Fitting a minibinder to gamma-glutamylcyclotransferase

A phenylalanine near the start of the target chain offers a greasy ring to any approaching binder. It sits on a strand, in a patch shared with leucines and a loop proline. The target is gamma-glutamylcyclotransferase from a Chloroflexota bacterium, possibly just one domain of it, and the binder has 70 residues. Every structure and binding change here is a computer's prediction, not an observation.

Target: MKSPFFYFGFGSNLNESRLHIHCPSAQFLTTAELPHFRLAFTIRSENTWQGGVGDILPSSDESVWGALWLIDDEDSEELDKQEGVFRTPPAYQRKSVQVRTPANDLITCRTYQVVSPNFAGYSPSSAYKETMLKGAKEIGLPDFYIDFLENI

Starting binder: MKLAKIKVKSLNAVKAVFLEYGEDLGINMFKVGKKESKEGQKLYDPKTRTLTFDAKDKDKVEEVVKEAEQ

A model of the two together, with the target as the first chain:
């Protein structure tokens, strides 16, 4: 028996067209806030993006905004593959988090966090930034967060 | 096909209906996250918080939504 799952995307997977490449079942549900984390770029994508790609790091006074998706379990392994879970060493790993929706619901969901972050960080490529910004605008993230993303 | 709609209070209801459609109904529309809007109902519309489904399934979908929303 397969069960759909909630997924929180905060990087390139803010973009529906991008997410549908690997997860054609993905259905956008709402924007969401992940409190007590900050957006960072702690790992480099050599092949797809040629630059830093998104991570979440603990931060008591900050939030990461993103998209809450519903995805059929048939796409679960392909999403892991996209996130480099099966690489040696792994790029990202699954993480269970709780996000807050604009309707003030608390939703437990899957996200992905870098396994071995480089805290010195990397600059994201213009392609990655454009993909993230297009997604953020399309789903309607708050203006202050879009401004934040534009200045990365 | 005649369609019915229901407005939901909880995203858990959306998940529950997706699970029910994936197992019991086999409707190709459940897998239509990749299909275009030409014909053109998605199961869930986030702007209206509305599920759209085959009217023949109305009693079943309403039951699933009610249980998921308490």
């Amino acid at each position: 028996m397969k069960s759909p799952f909630f997924y929180f995307g905060f990087g390139s997977n803010l973009n529906e067209s991008r997410l549908h490449i690997h997860c054609p079942s993905a259905q956008f549900l709402t924007t969401a806030e992940l409190p007590h984390f900050r957006l960072a770029f702690t790992i480099r994508s050599e092949n797809t993006w040629q630059g830093g790609v998104g991570d979440i790091l603990p931060s008591s006074d900050e939030s990461v905004w993103g998209a809450l998706w519903l995805i059929d379990d048939e796409d679960s392994e392909e999403l892991d593959k996209q996130e480099g879970v099966f690489r040696t060493p792994p790029a990202y790993q699954r993480k269970s988090v709780q996000v807050r929706t604009p309707a003030n619901d608390l939703i437990t969901c899957r996200t992905y966090q870098v396994v071995s972050p480089n805290f010195a960080g990397y600059s994201p490529s213009s392609a990655y930034k454009e993909t993230m910004l297009k997604g953020a605008k399309e789903i309607g993230l708050p203006d202050f967060y879009i401004d934040f993303l534009e200045n990365i | 096909m005649k369609l019915a709609k229901i407005k939901v209070k909880s995203l858990n209801a959306v998940k529950a209906v997706f699970l029910e459609y994936g197992e019991d109904l086999g409707i190709n529309m459940f897998k239509v996250g990749k299909k275009e809007s030409k014909e053109g109902q998605k199961l869930y519309d986030p702007k209206t918080r509305t599920l759209t489904f085959d009217a023949k399934d109305k009693d079943k979908v309403e039951e699933v939504v009610k249980e998921a929303e308490q």

Initially, the binder's first helix lays Leu11, Lys15, Phe18 and Leu19 across the patch containing target Phe6, Pro4, Leu29 and Leu70. Binder Phe30, on the second helix, touches target Asp72. Each mutant carries replacements in the template, the best binder so far.

1. Q: Would a mutant with phenylalanine 18 to methionine and leucine 19 to glutamate outcompete the template? A: Yes, plausibly, and it becomes the template. Phe18 lay against target Gln27 and Leu70; flexible Met18 reaches target Pro4, Leu70 and Asp72. Glu19 keeps the leucine's packing on target Ser3 and Pro4 and adds a hydrogen bond to the serine. Either replacement could be responsible.

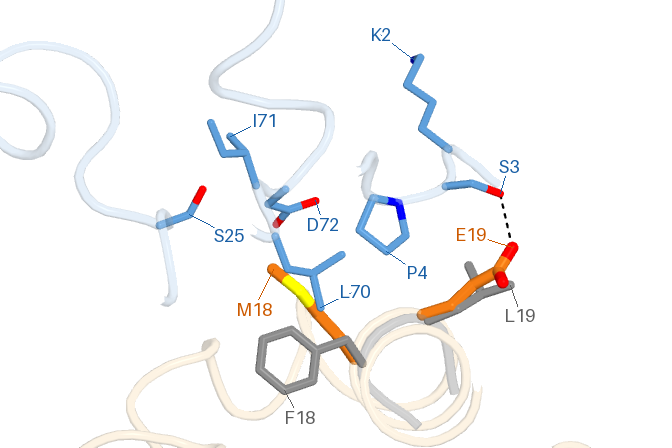
Phenylalanine 18 to methionine and leucine 19 to glutamate near target Ser3, Pro4, Leu70 and Asp72, with old side chains gray, new ones orange and target residues blue. Only one of the repeated predictions is pictured each time, with dashes for its possible hydrogen bonds; the discussion ignores those that don't recur across predictions.

2. Q: With isoleucine 27 to valine and arginine 49 to tryptophan, would binding get stronger? A: No, it is predicted to weaken sharply. The mutant has no reliable placement on the target. In the template's loops, Ile27 only grazes target Ser25 and Arg49 has no lasting contact, so the contacts leave this unexplained.

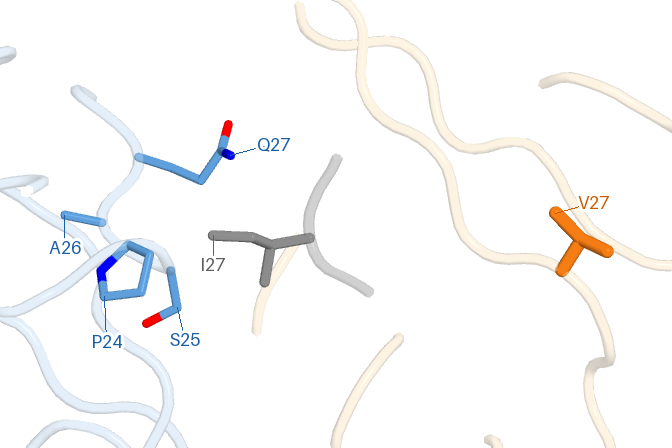
Isoleucine 27 to valine, overlaid on the template's pose, near target Ser25 and Gln27.

3. Q: Weaker or stronger: leucine 43 to serine with tyrosine 44 to phenylalanine? A: Weaker, by prediction. Phe44 rests on target Leu29 as the tyrosine did, but Ser43 gives up a light touch on target Gln27. Binder Lys42 also loses its salt bridge to target Glu16, which a new one from binder Arg49 to target Asp105 apparently cannot offset.

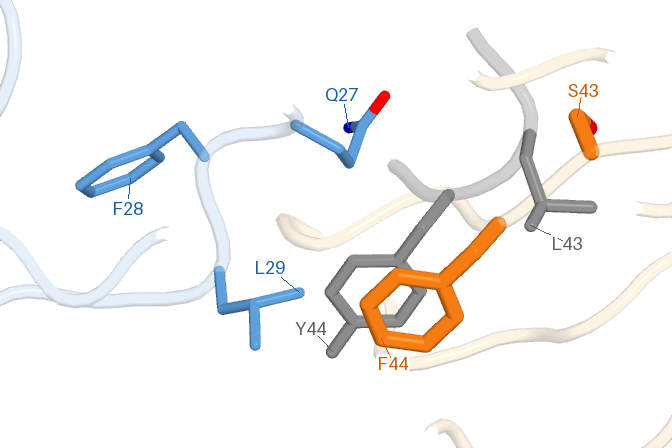
Leucine 43 to serine and tyrosine 44 to phenylalanine beside target Gln27, Phe28 and Leu29.

4. Q: Is my colleague right that valine 14 to leucine with lysine 42 to valine binds more poorly? A: Yes, the prediction agrees. The binder docks differently, and the longer Leu14 meets target Phe6 instead of Leu70. Uncharged Val42 cannot keep the salt bridge to target Glu16.

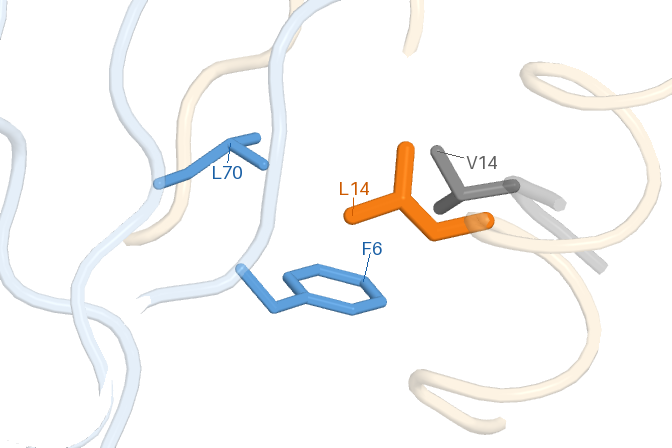
Valine 14 to leucine near target Phe6 and Leu70, with the old binder overlaid on the new pose.

5. Q: After lysine 15 to phenylalanine and arginine 49 to valine, how well does it bind? A: Probably far less well, with no dependable pose. Lys15 lay across target Pro4, Phe6 and Leu70, where a rigid ring may not fit. But Arg49 is gone again, which clouds the blame.

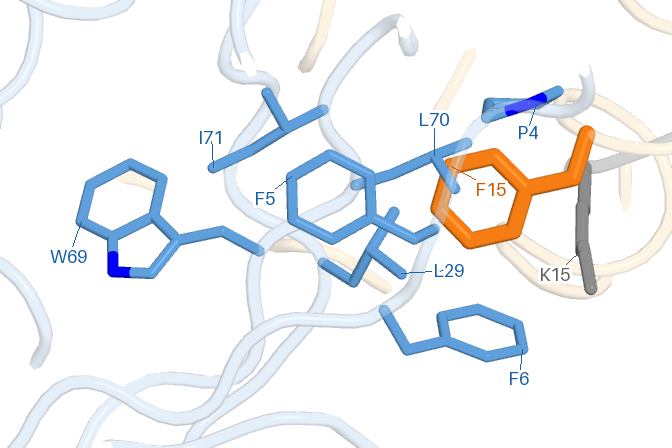
Lysine 15 to phenylalanine, overlaid on the template's pose, near target Pro4, Phe6 and Leu70.

6. Q: Would asparagine 12 to leucine and glutamate 20 to tyrosine make the binder better? A: Probably, yes, by a wide margin, and this becomes the template. Asn12 only brushed target Phe6, whereas Leu12 packs against it and target Ile107, plausibly a better match for those oily side chains. Position 20 makes no steady contact before or after, though a contribution cannot be excluded. As the binder shifts, its Phe30 gains target Pro4 and Leu70, and its Asn28 hydrogen-bonds to target Asp72.

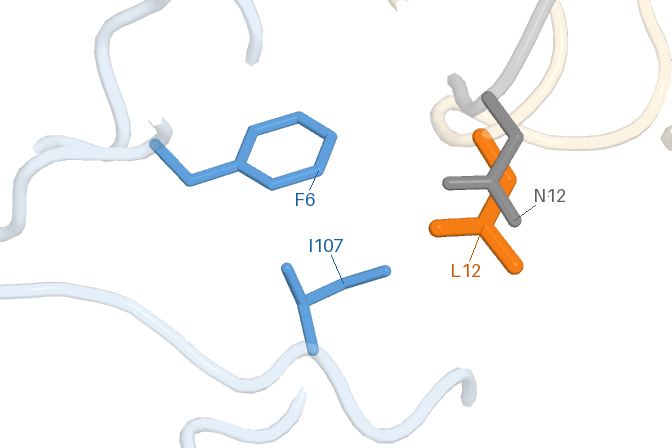
Asparagine 12 to leucine beside target Phe6 and Ile107.

7. Q: Would lysine 15 to leucine with lysine 42 to phenylalanine outcompete the template? A: No, it would plausibly lose badly. Leu15 keeps target Phe6 but lets go of Pro4 and Leu70, and Phe42 loses the lysine's faint touch on target Gln27. The pose shifts, taking binder Leu12 off target Phe6. Either replacement could drive that movement.

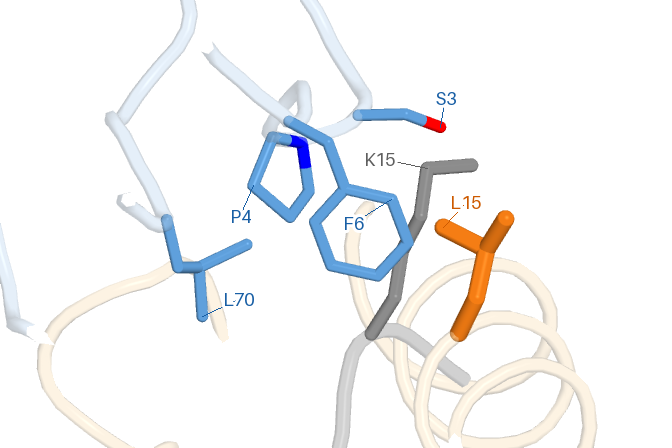
Lysine 15 to leucine near target Pro4, Phe6 and Leu70.

8. Q: If the binder carried phenylalanine 30 to leucine and arginine 49 to valine, would binding strengthen? A: No, a steep drop is expected. Phe30 nestles among target Pro4, Ser25, Gln27, Leu70, Ile71 and Asp72. In a different pose, Leu30 manages only packing on Leu70 and a backbone hydrogen bond to Gln27, suggesting the broad ring matters. Val49 also loses the arginine's slight contact with target Ala103.

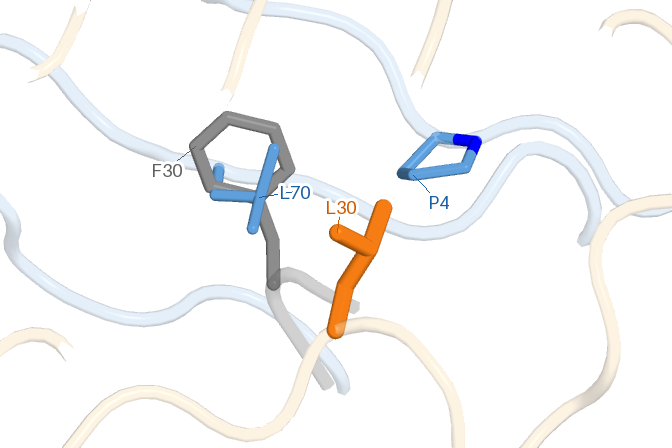
Phenylalanine 30 to leucine near target Pro4 and Leu70, with the old binder overlaid on the new pose.

9. Q: Weaker or stronger: valine 14 to alanine with asparagine 28 to glutamate? A: Weaker, in the model. Position 14 only skims target Leu70 either way. Glu28, however, trades the hydrogen bond to target Asp72 for a likely repulsive place near target Glu74. Binder Phe30 also slips off target Pro4, Ser25 and Gln27.

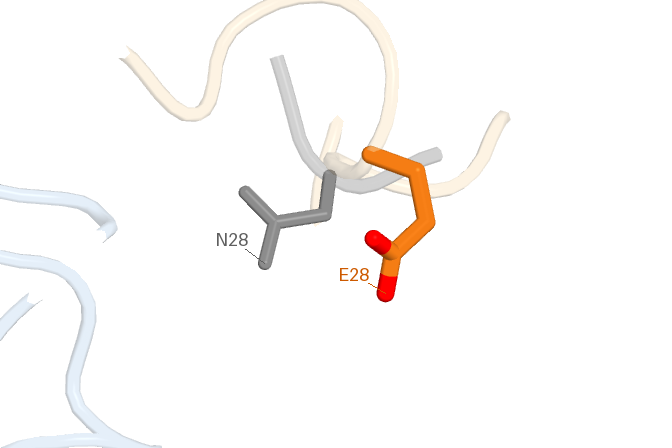
Asparagine 28 to glutamate, with the old binder overlaid on the new pose and no target residue close enough to draw.

10. Q: Does glutamate 19 to leucine with leucine 43 to isoleucine bind more poorly, as my colleague thinks? A: No, predicted binding is comparable, and the template stays. Leu19 still covers target Ser3 and Pro4, without the hydrogen bond. Ile43 loses a backbone hydrogen bond to target Gln27 and now hardly reaches it. Neither bond seems essential.

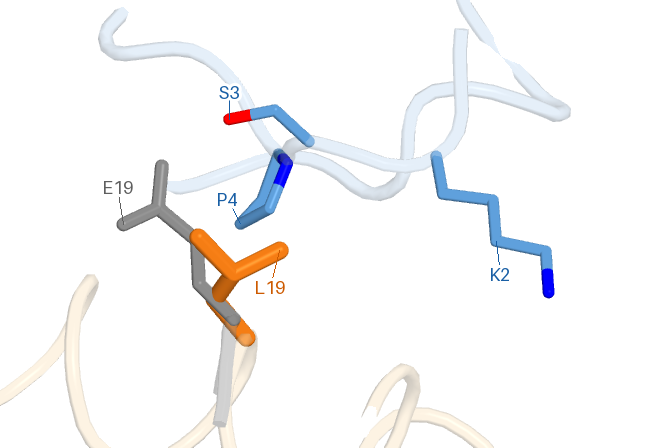
Glutamate 19 to leucine beside target Ser3 and Pro4.

11. Q: After lysine 15 to valine and glutamate 23 to glutamine, how does it bind? A: Probably less well. Val15 reaches only target Phe6, perhaps being too short to span to Pro4, and Gln23 loses a glancing contact with target Ser3. In the shifted pose, binder Leu12 leaves target Phe6.

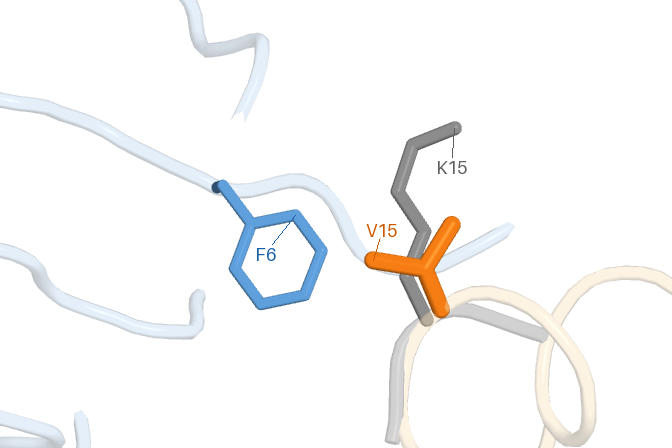
Lysine 15 to valine near target Phe6, with the old binder overlaid on the new pose.

12. Q: Would glutamate 23 to leucine and arginine 49 to glycine improve the binder? A: Probably not; it looks far worse. Only marginal contacts, with target Ser3 and Ala103 respectively, vanish at these positions. Yet binder Phe30 loses target Pro4, Leu70 and Ile71, so the harm may be indirect.

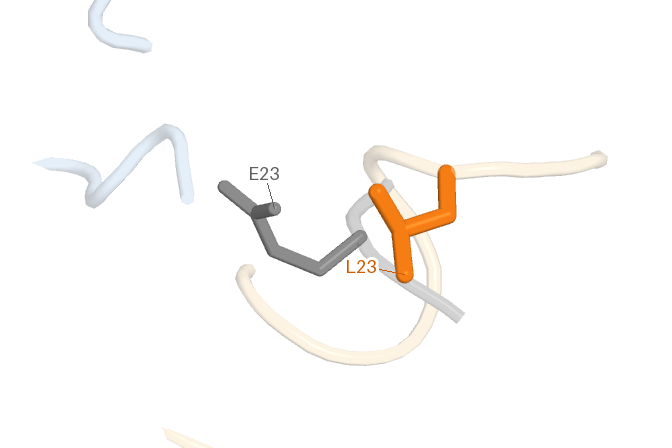
Glutamate 23 to leucine, with the old binder overlaid on the new pose and no target residue close enough to draw.

13. Q: Would glutamate 19 to aspartate with glutamate 23 to alanine outcompete the template? A: No, it would plausibly lose. The shorter Asp19 still packs on target Ser3 and Pro4 but drops the hydrogen bond, and Ala23 falls short of Ser3. The accompanying shift may matter more: binder Asn28 releases target Asp72, and binder Phe30 leaves target Pro4 and Gln27.

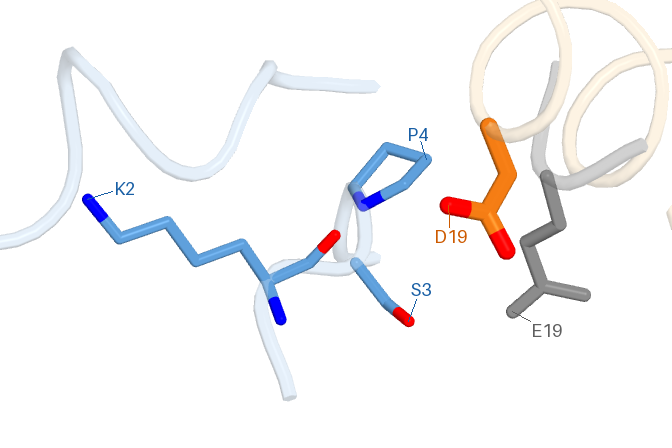
Glutamate 19 to aspartate beside target Ser3 and Pro4.

14. Q: With methionine 18 to valine and glutamate 19 to methionine, would binding get stronger? A: No, it is computed to weaken greatly. Val18 packs on target Pro4 and Leu70, which Met18 now only grazes, while Met19 keeps Pro4 but loses Ser3. The closer fit at 18 may come at a price, as binder Asn28 loses target Asp72 and binder Phe30 loses target Pro4 and Ile71.

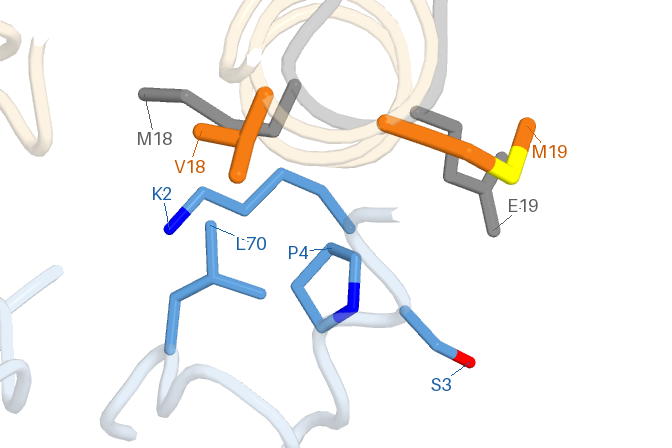
Methionine 18 to valine and glutamate 19 to methionine near target Ser3, Pro4 and Leu70.

15. Q: Weaker or stronger: phenylalanine 30 to isoleucine with lysine 42 to histidine? A: Much weaker, the model says. Ile30 holds none of the ring's contacts, and His42 no longer brushes target Gln27. The first helix also moves, pulling binder Leu12 from target Phe6 and binder Lys15 from target Pro4 and Leu70.

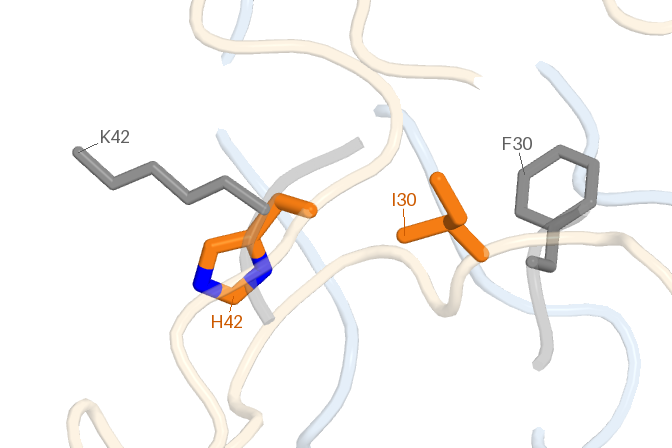
Phenylalanine 30 to isoleucine and lysine 42 to histidine, with the old binder overlaid on the new pose and no target residue close enough to draw.

16. Q: Is my colleague right that lysine 15 to leucine with glutamate 36 to leucine binds more poorly? A: No, it is predicted to bind more strongly, and it becomes the template. Leu15 gives up target Leu70 but holds Pro4 and Phe6, nonpolar partners that should suit it, and binder Leu11 regains target Phe6. Position 36, on the second helix, has no steady contact in either form. Mutant 7 also carried Leu15, so the companion replacement matters: Phe42 may hurt, Leu36 may help, or both.

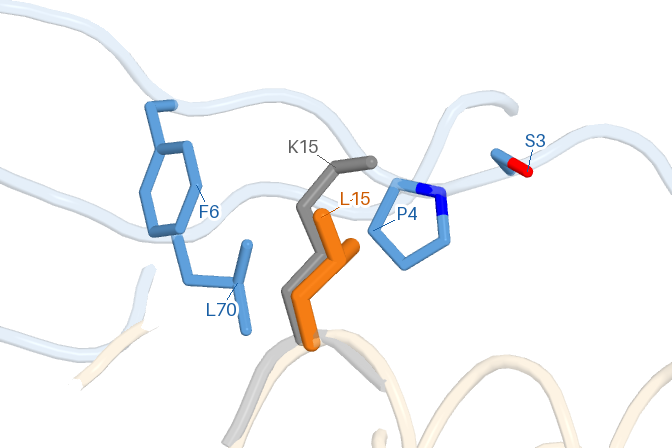
Lysine 15 to leucine beside target Ser3, Pro4, Phe6 and Leu70.

17. Q: After glutamate 23 to aspartate and phenylalanine 30 to isoleucine, how well does it bind? A: Probably far less well. Asp23 still skims target Met1, though no longer Ser3. Ile30 retains only target Asp72 of the ring's partners, and binder Asn28 loses its hydrogen bond there. Again, a smaller branched side chain seems a poor substitute for the ring.

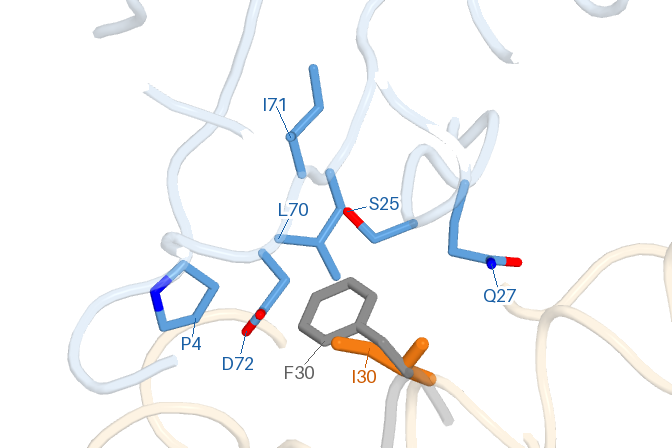
Phenylalanine 30 to isoleucine among target Pro4, Ser25, Gln27, Leu70, Ile71 and Asp72.

The best design is mutant 16, which also inherits the replacements of mutants 1 and 6. It is predicted to bind far better than the starting binder, with a confidently modelled interface.

Final binder: MKLAKIKVKSLLAVLAVMEYYGEDLGINMFKVGKKLSKEGQKLYDPKTRTLTFDAKDKDKVEEVVKEAEQ

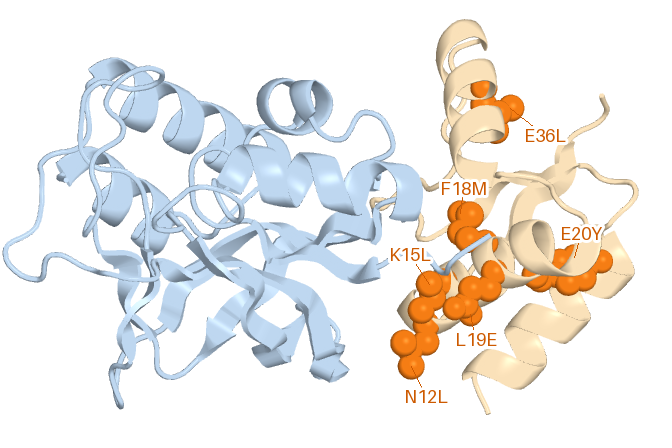
The final complex, with the target pale blue, the binder pale orange and side chains that differ from the start as orange spheres.

So what does this target want? The predictions favor leucines at binder positions 11, 12 and 15 around target Phe6, and phenylalanine at binder position 30 between target Pro4, Gln27 and Leu70. At the rim, they favor neutral binder Asn28 bonding to target Asp72, while binder Lys31 pairs with target Glu74. Binder Glu19 covers target Ser3, though leucine appears tolerable there. Binder Leu43, Tyr44 and Pro46 line the target strand from Gln27 to Leu29.

The predictions argue against shrinking binder Phe30, putting an acid at position 28, or using valine or phenylalanine at 15. They also favor leaving binder Glu23, Lys42 and Arg49 alone despite their sparse contacts, since every mutant replacing one fares worse. Replacements always come in pairs here, so each preference remains an inference.